The target is a YopX protein domain-containing protein from a marine sediment metagenome.

Target sequence, possibly a single domain: MQTVHFVDQGQDFLEWDIEDGKVVGCRPFQGWVWEGTQVHNTDIQPGDILEITTPRGNRTTLNHPVERVEEGQHAEN

Starting nanobody, numbered sequentially rather than by an antibody scheme: QVQLAESGGGLVQAGGSLRLSCAASGRTLDIHAIGWFRQAPGKERDFVAGINEDIDKTYYADSVKGRFTITRDNYKNTLYLQMDSLKPEDTAVYYCKGRVWDTSTRRFYSVWGQGTLVTVSS

All structures, and all gains or losses in binding, are computed rather than measured.

Binder H32 in CDR1 rests against target R56 and N58, and binder W101 in CDR3 against target N58 and T60. Is H32Y+W101F predicted to let the binder engage the target more strongly?

No, less strongly. The mutant has no reliable modelled pose, so its contacts are unknown, and the loss cannot be assigned to either ring change.

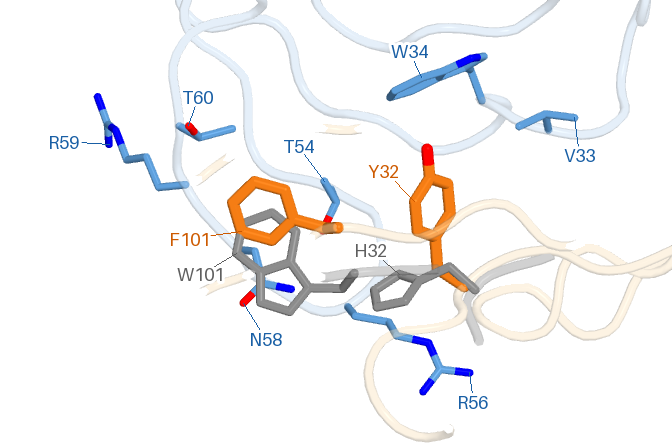
H32Y+W101F near target T54, R56, N58 and T60, with old side chains in gray, new ones in orange and target residues in blue. Throughout, dashed lines are the polar contacts of just the one model drawn; some don't hold up in repeat predictions, and the text doesn't count them.

In CDR2, binder I51 grazes target W32, while binder I55 lies against target E35 and P55. Does I51L+I55D favour or disfavour binding?

It is predicted to disfavour binding heavily, and no dependable pose emerges. Putting a negative aspartate beside the target's negative E35 is a plausible cause, though I51L may contribute.

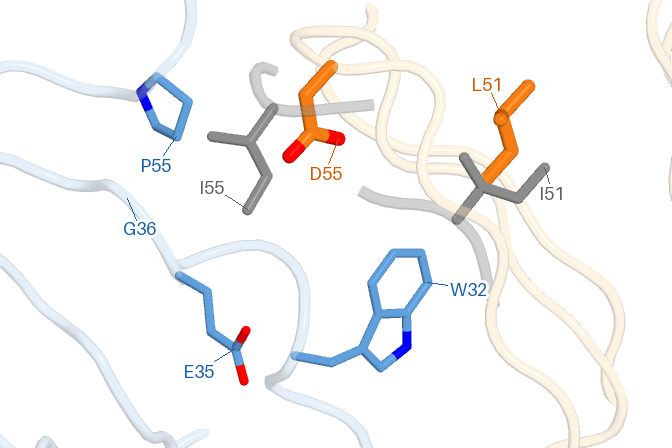
I51L+I55D with target W32, E35 and P55.

The backbone of binder L29, in CDR1, hydrogen-bonds to target R56. Is my colleague right to expect the L29F mutant to bind more poorly than the working design?

No, predicted binding is comparable, and leucine stays. Phenylalanine keeps the backbone bond and also leans against target R56, but the added contact brings no evident benefit.

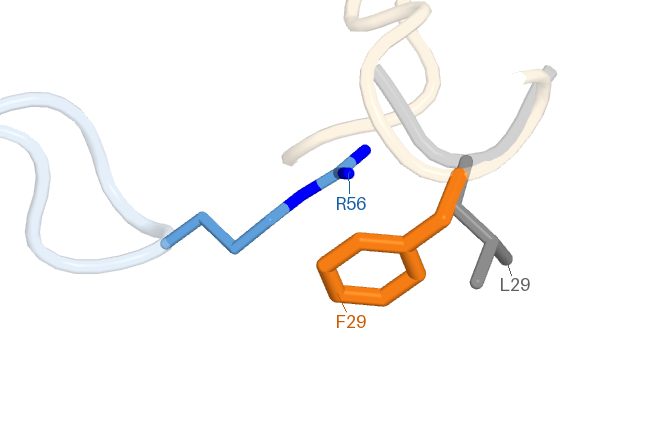
L29F beside target R56.

Binder N52 in CDR2 touches target W32 and hydrogen-bonds to the backbone of W32 and E35. Binder R99 in CDR3 bonds to the backbone of target V33 and lies against V33 and W34. Will N52D+R99P strengthen binding?

No, binding is predicted to be far weaker, with no trustworthy pose. Aspartate cannot donate hydrogen bonds as asparagine does, and proline constrains the backbone, so either could be responsible.

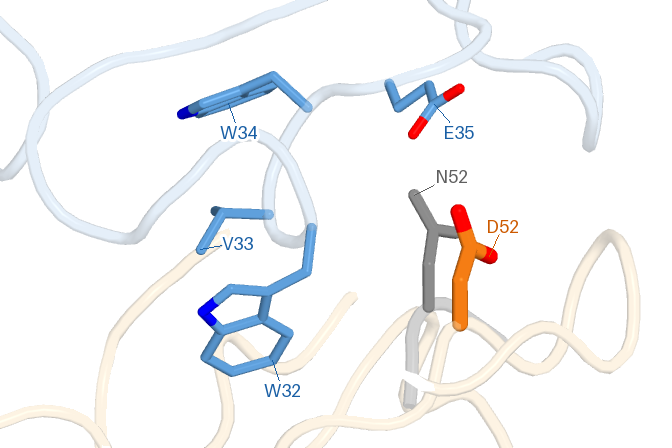
N52D, laid onto the earlier design's pose, with target W32, V33, W34 and E35.

What does L29Q+N52V do for binding, given that binder L29 bonds through its backbone to target R56, and binder N52 to the backbone of target W32 and E35?

It greatly disfavours predicted binding, and the mutant cannot be placed with confidence. Valine lacks the asparagine amide, as aspartate does, which suggests that this group matters, although neither mutant changes position 52 alone.

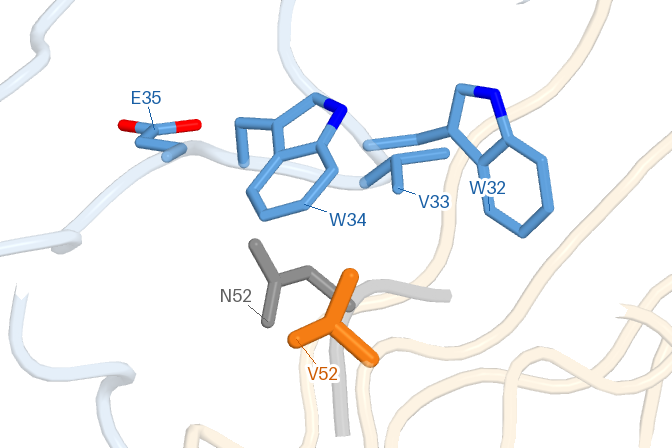
N52V with target W32, V33, W34 and E35.

In CDR2, binder D54 touches target P55 and forms a salt bridge with R56, while binder K57 pairs with target E35. Binder R99 meets target V33 and W34. Is it true, as my colleague thinks, that D54E+K57Y+R99K binds more poorly?

Yes, far more poorly by prediction, and no pose is credible. Tyrosine cannot keep the salt bridge to target E35, and the other substitutions preserve charge but alter reach. Their effects cannot be separated.

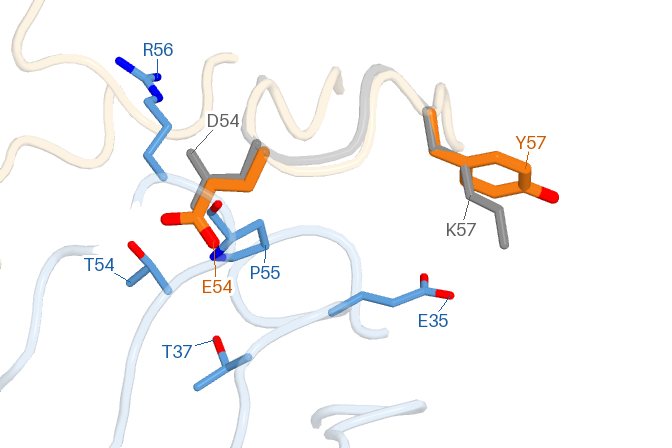
D54E+K57Y, laid onto the earlier design's pose, with target E35, T54, P55 and R56.

Binder F108 in CDR3 sits against target W34 and T54. Will F108S give a firmer hold on the target?

No, the predicted hold is much weaker, and the pose is unresolved. Small, polar serine probably cannot cover the surface that the phenyl ring buries.

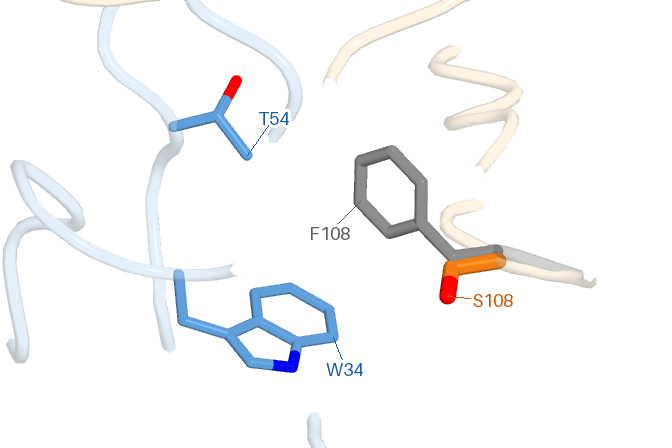
F108S, laid onto the earlier design's pose, with target W34 and T54.

Binder G50 in CDR2 only brushes target W32. Does G50L help or hinder binding?

It is predicted to do neither, so glycine stays. Binder L50 and N52 gain contact with target V33, while binder A33, F47 and N52 lose their packing against target W32. The gains and losses seem to cancel.

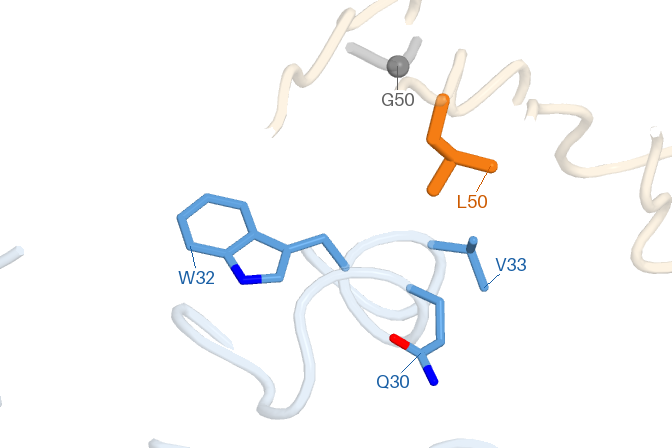
G50L with target Q30, W32 and V33.

Binder I51 in CDR2 hardly reaches target W32. My colleague expects I51Y to weaken binding; do you agree?

No, it is predicted to bind more strongly, and this mutant becomes the working design. Tyrosine makes equally marginal contact with target W32, so the contacts do not explain the gain.

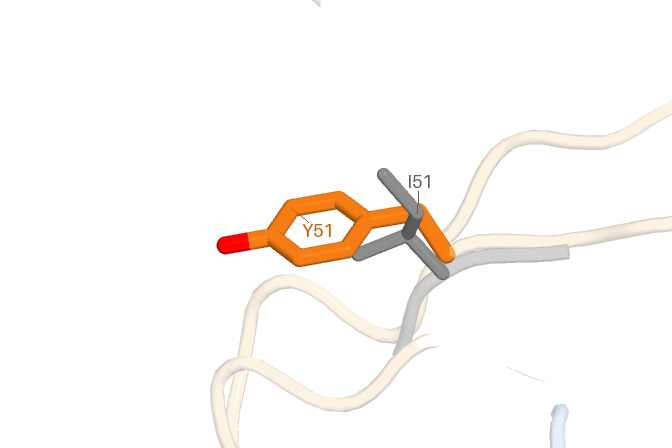
I51Y, with no target residue close enough to be drawn.

With binder F108 resting on target W34 and T54, will F108Q let the binder engage more strongly?

No, far less strongly in the prediction, which yields no firm pose. Glutamine is longer than serine yet also fares badly, suggesting that this site needs a large hydrophobic, perhaps aromatic, side chain.

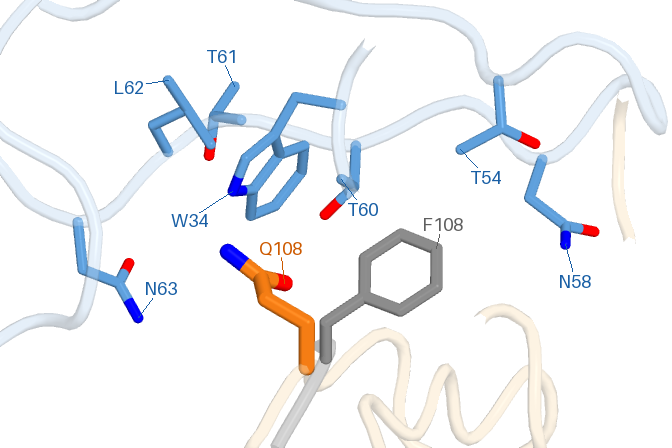
F108Q with target W34, T54, T60 and nearby residues.

In CDR3, binder R99 now lies against target V33 and W34, while binder D102 has no lasting target contact. Does R99I+D102N favour or disfavour binding?

It favours predicted binding, and both substitutions are carried forward. Binder I99 touches target V33, and binder N102 still has no steady partner. Binder H32 trades its contacts with target R56 and N58 for a hydrogen bond to the V33 backbone and packing against T54. Binder A33 gains contact with target V33, and binder L29 loses its bond to target R56. Compact, nonpolar isoleucine may suit the valine and leave room for the histidine to shift, but D102N could share the credit.

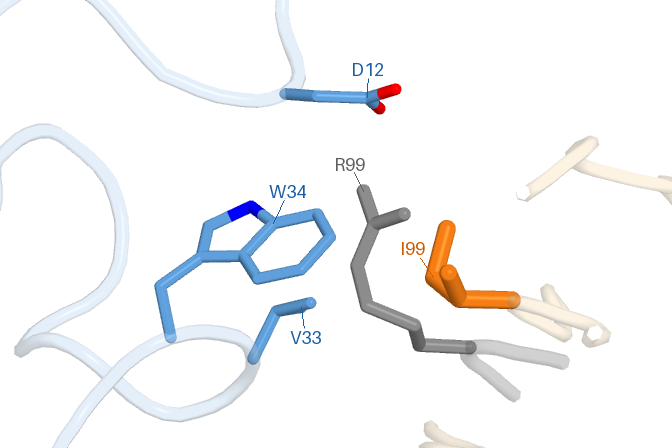
R99I with target D12, V33 and W34.

Binder H32 now bonds to the backbone of target V33 and touches V33 and T54. Is my colleague right that H32Y alone binds more poorly than the working design?

Yes, the prediction agrees. Tyrosine hydrogen-bonds to target T54 and N58 and lies against them and R56, but leaves V33. The bonds from binder D54 to target T54 and from binder W101 to target N58 also disappear. The larger ring seems to win contacts at its neighbours' expense.

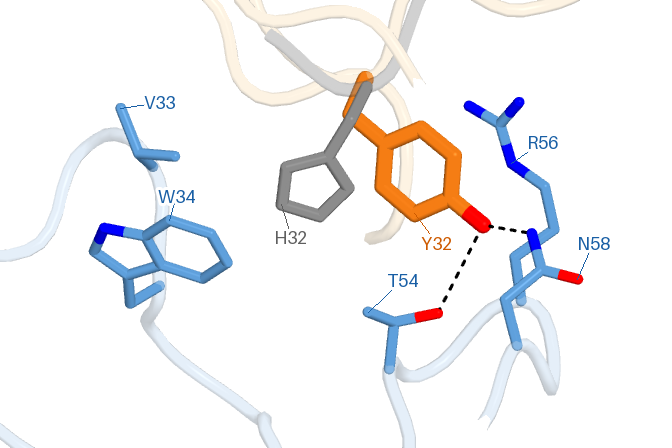
H32Y with target V33, T54, R56 and N58.

Binder R107 in CDR3 hydrogen-bonds to target N63 and to both the backbone and side chain of T61. Will R107P tighten binding?

No, predicted binding is much weaker. Proline makes no steady target contact. Binder L29 regains its bond to target R56, but binder F47 leaves target F29, and binder D54 loses hydrogen bonds to target T54 and R56. Removing the arginine's bonds, or stiffening the loop here, may shift how the whole binder sits.

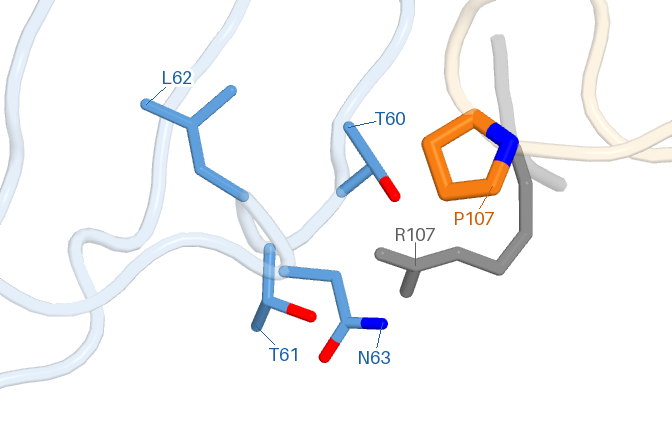
R107P with target T60, T61, L62 and N63.

Binder W101 covers target N58 and T60 and hydrogen-bonds to N58. Does W101V work for or against binding?

Against it, as computed. Valine still touches target N58 but loses the hydrogen bond and the T60 contact. Tryptophan's breadth and ring NH probably both help, which would also fit the earlier mutant containing W101F.

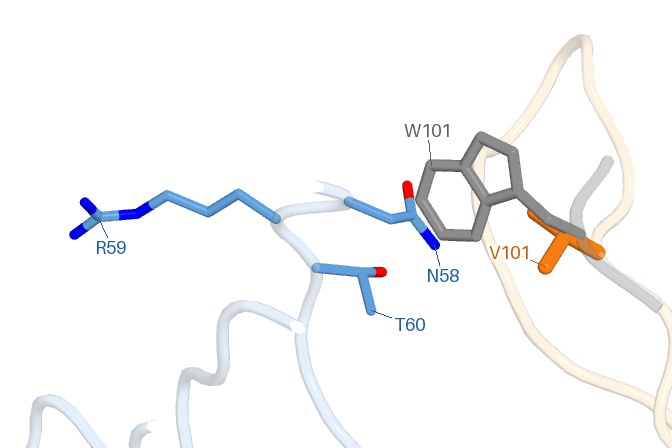
W101V with target N58, R59 and T60.

Binder Y51 skims target W32. In CDR3, binder T103 has no steady partner, while binder R106 bonds to the backbone of target R59 and, through its own backbone, to T60. Does Y51I+T103D+R106P bind more poorly, as my colleague suspects?

No, it is predicted to bind more strongly and becomes the working design, restoring the original isoleucine at 51. That residue still only skims target W32, and binder D103 finds no steady partner. Binder P106 keeps the backbone bond to target T60 but loses the bond to R59. The contacts do not account for the gain. Proline may hold the loop in a suitable shape, or aspartate may complement the positive target R59, but neither is tested alone.

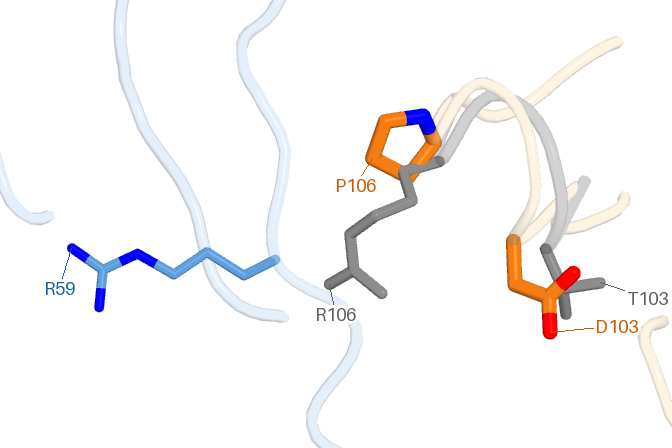
T103D+R106P with target R59.

In CDR1, the backbone of binder I31 bonds to target R56, and binder G35 scarcely meets target W32. Will I31W+G35H let the binder engage more strongly?

No, it is expected to engage far less strongly. Binder W31 keeps the backbone bond, and binder H35 presses against target W32, which loses its contact with binder framework residue F37. Histidine may crowd a space that glycine leaves open, though the bulk at 31 could also hurt.

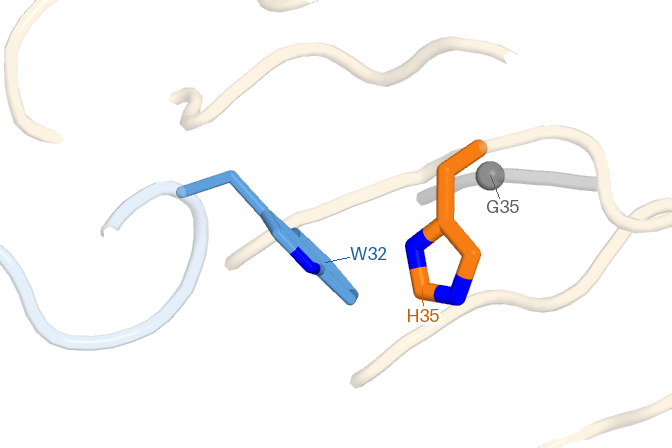
G35H beside target W32.

Binder L29 again has its backbone bond to target R56, and binder I55 touches target E35 and P55. Binder D54 lies against target P55 and R56, hydrogen-bonds to T54 and the R56 backbone, and forms a salt bridge with R56. Does L29M+D54E+I55L favour or disfavour binding?

It disfavours predicted binding. Binder L55 keeps the same partners, but M29 loses the backbone bond, and E54 loses the salt bridge while retaining its other contacts. Glutamate may be too long to pair well with target R56, although the substitutions are not separated.

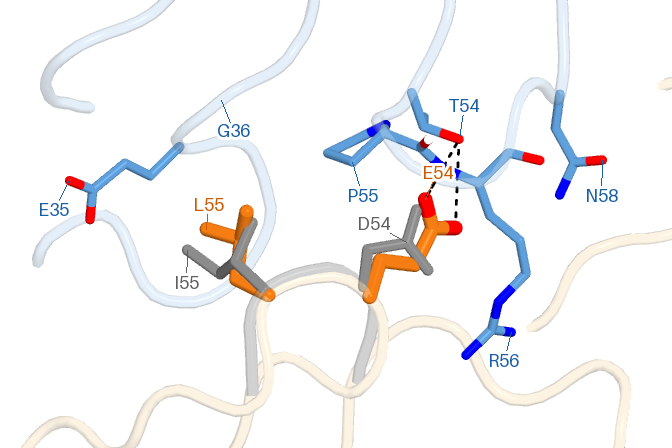
D54E+I55L with target E35, T54, P55 and R56.

Binder I34 in CDR1 makes only glancing contact with target W32. Is my colleague right to think I34Y binds more poorly?

Yes, predicted binding falls. Tyrosine's contact is just as slight, so the interface offers no explanation. This position usually points into a nanobody's core, where a larger ring might disturb packing.

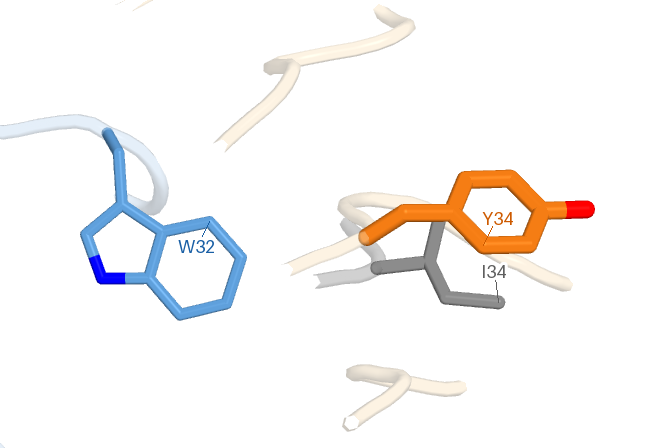
I34Y with target W32.

Which design comes out best overall?

It is the starting nanobody with R99I+D102N+T103D+R106P, predicted to bind far better than the start and with a confidently modelled interface.

Final sequence: QVQLAESGGGLVQAGGSLRLSCAASGRTLDIHAIGWFRQAPGKERDFVAGINEDIDKTYYADSVKGRFTITRDNYKNTLYLQMDSLKPEDTAVYYCKGIVWNDSTPRFYSVWGQGTLVTVSS

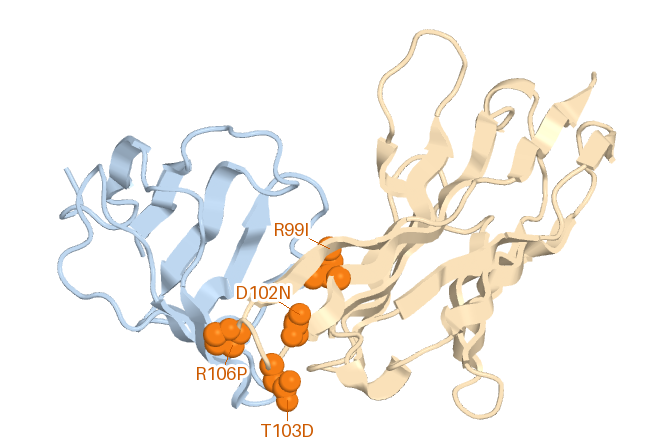
The whole final complex, with the target in pale blue, the binder in pale orange and side chains that differ from the start as orange spheres.

What, then, does this target want from a binder?

The predictions favour nonpolar cover for the target's helical W32, V33 and W34, supplied by binder A33, F37, F47, Y59, I99 and F108. Along the target's N58 to N63 stretch, they favour a broad tryptophan at binder position 101 and a hydrogen-bonding arginine at 107. Position 106 bonds through its backbone and accepts proline. Single substitutions most clearly support keeping F108, R107, W101 and the compact H32.

With less direct evidence, they favour leaving the binder's CDR2 contacts intact: an amide at 52 for the target backbone, a short acid at 54 for target R56, a hydrophobic residue at 55 beside target P55, and a positive charge at 57 for target E35. They argue against polar replacements at 108, proline at 107, a small side chain at 101, tyrosine at 32 or 34, and added bulk at 31 and 35 together. Extra contacts bring no predicted gain here when they merely displace useful ones.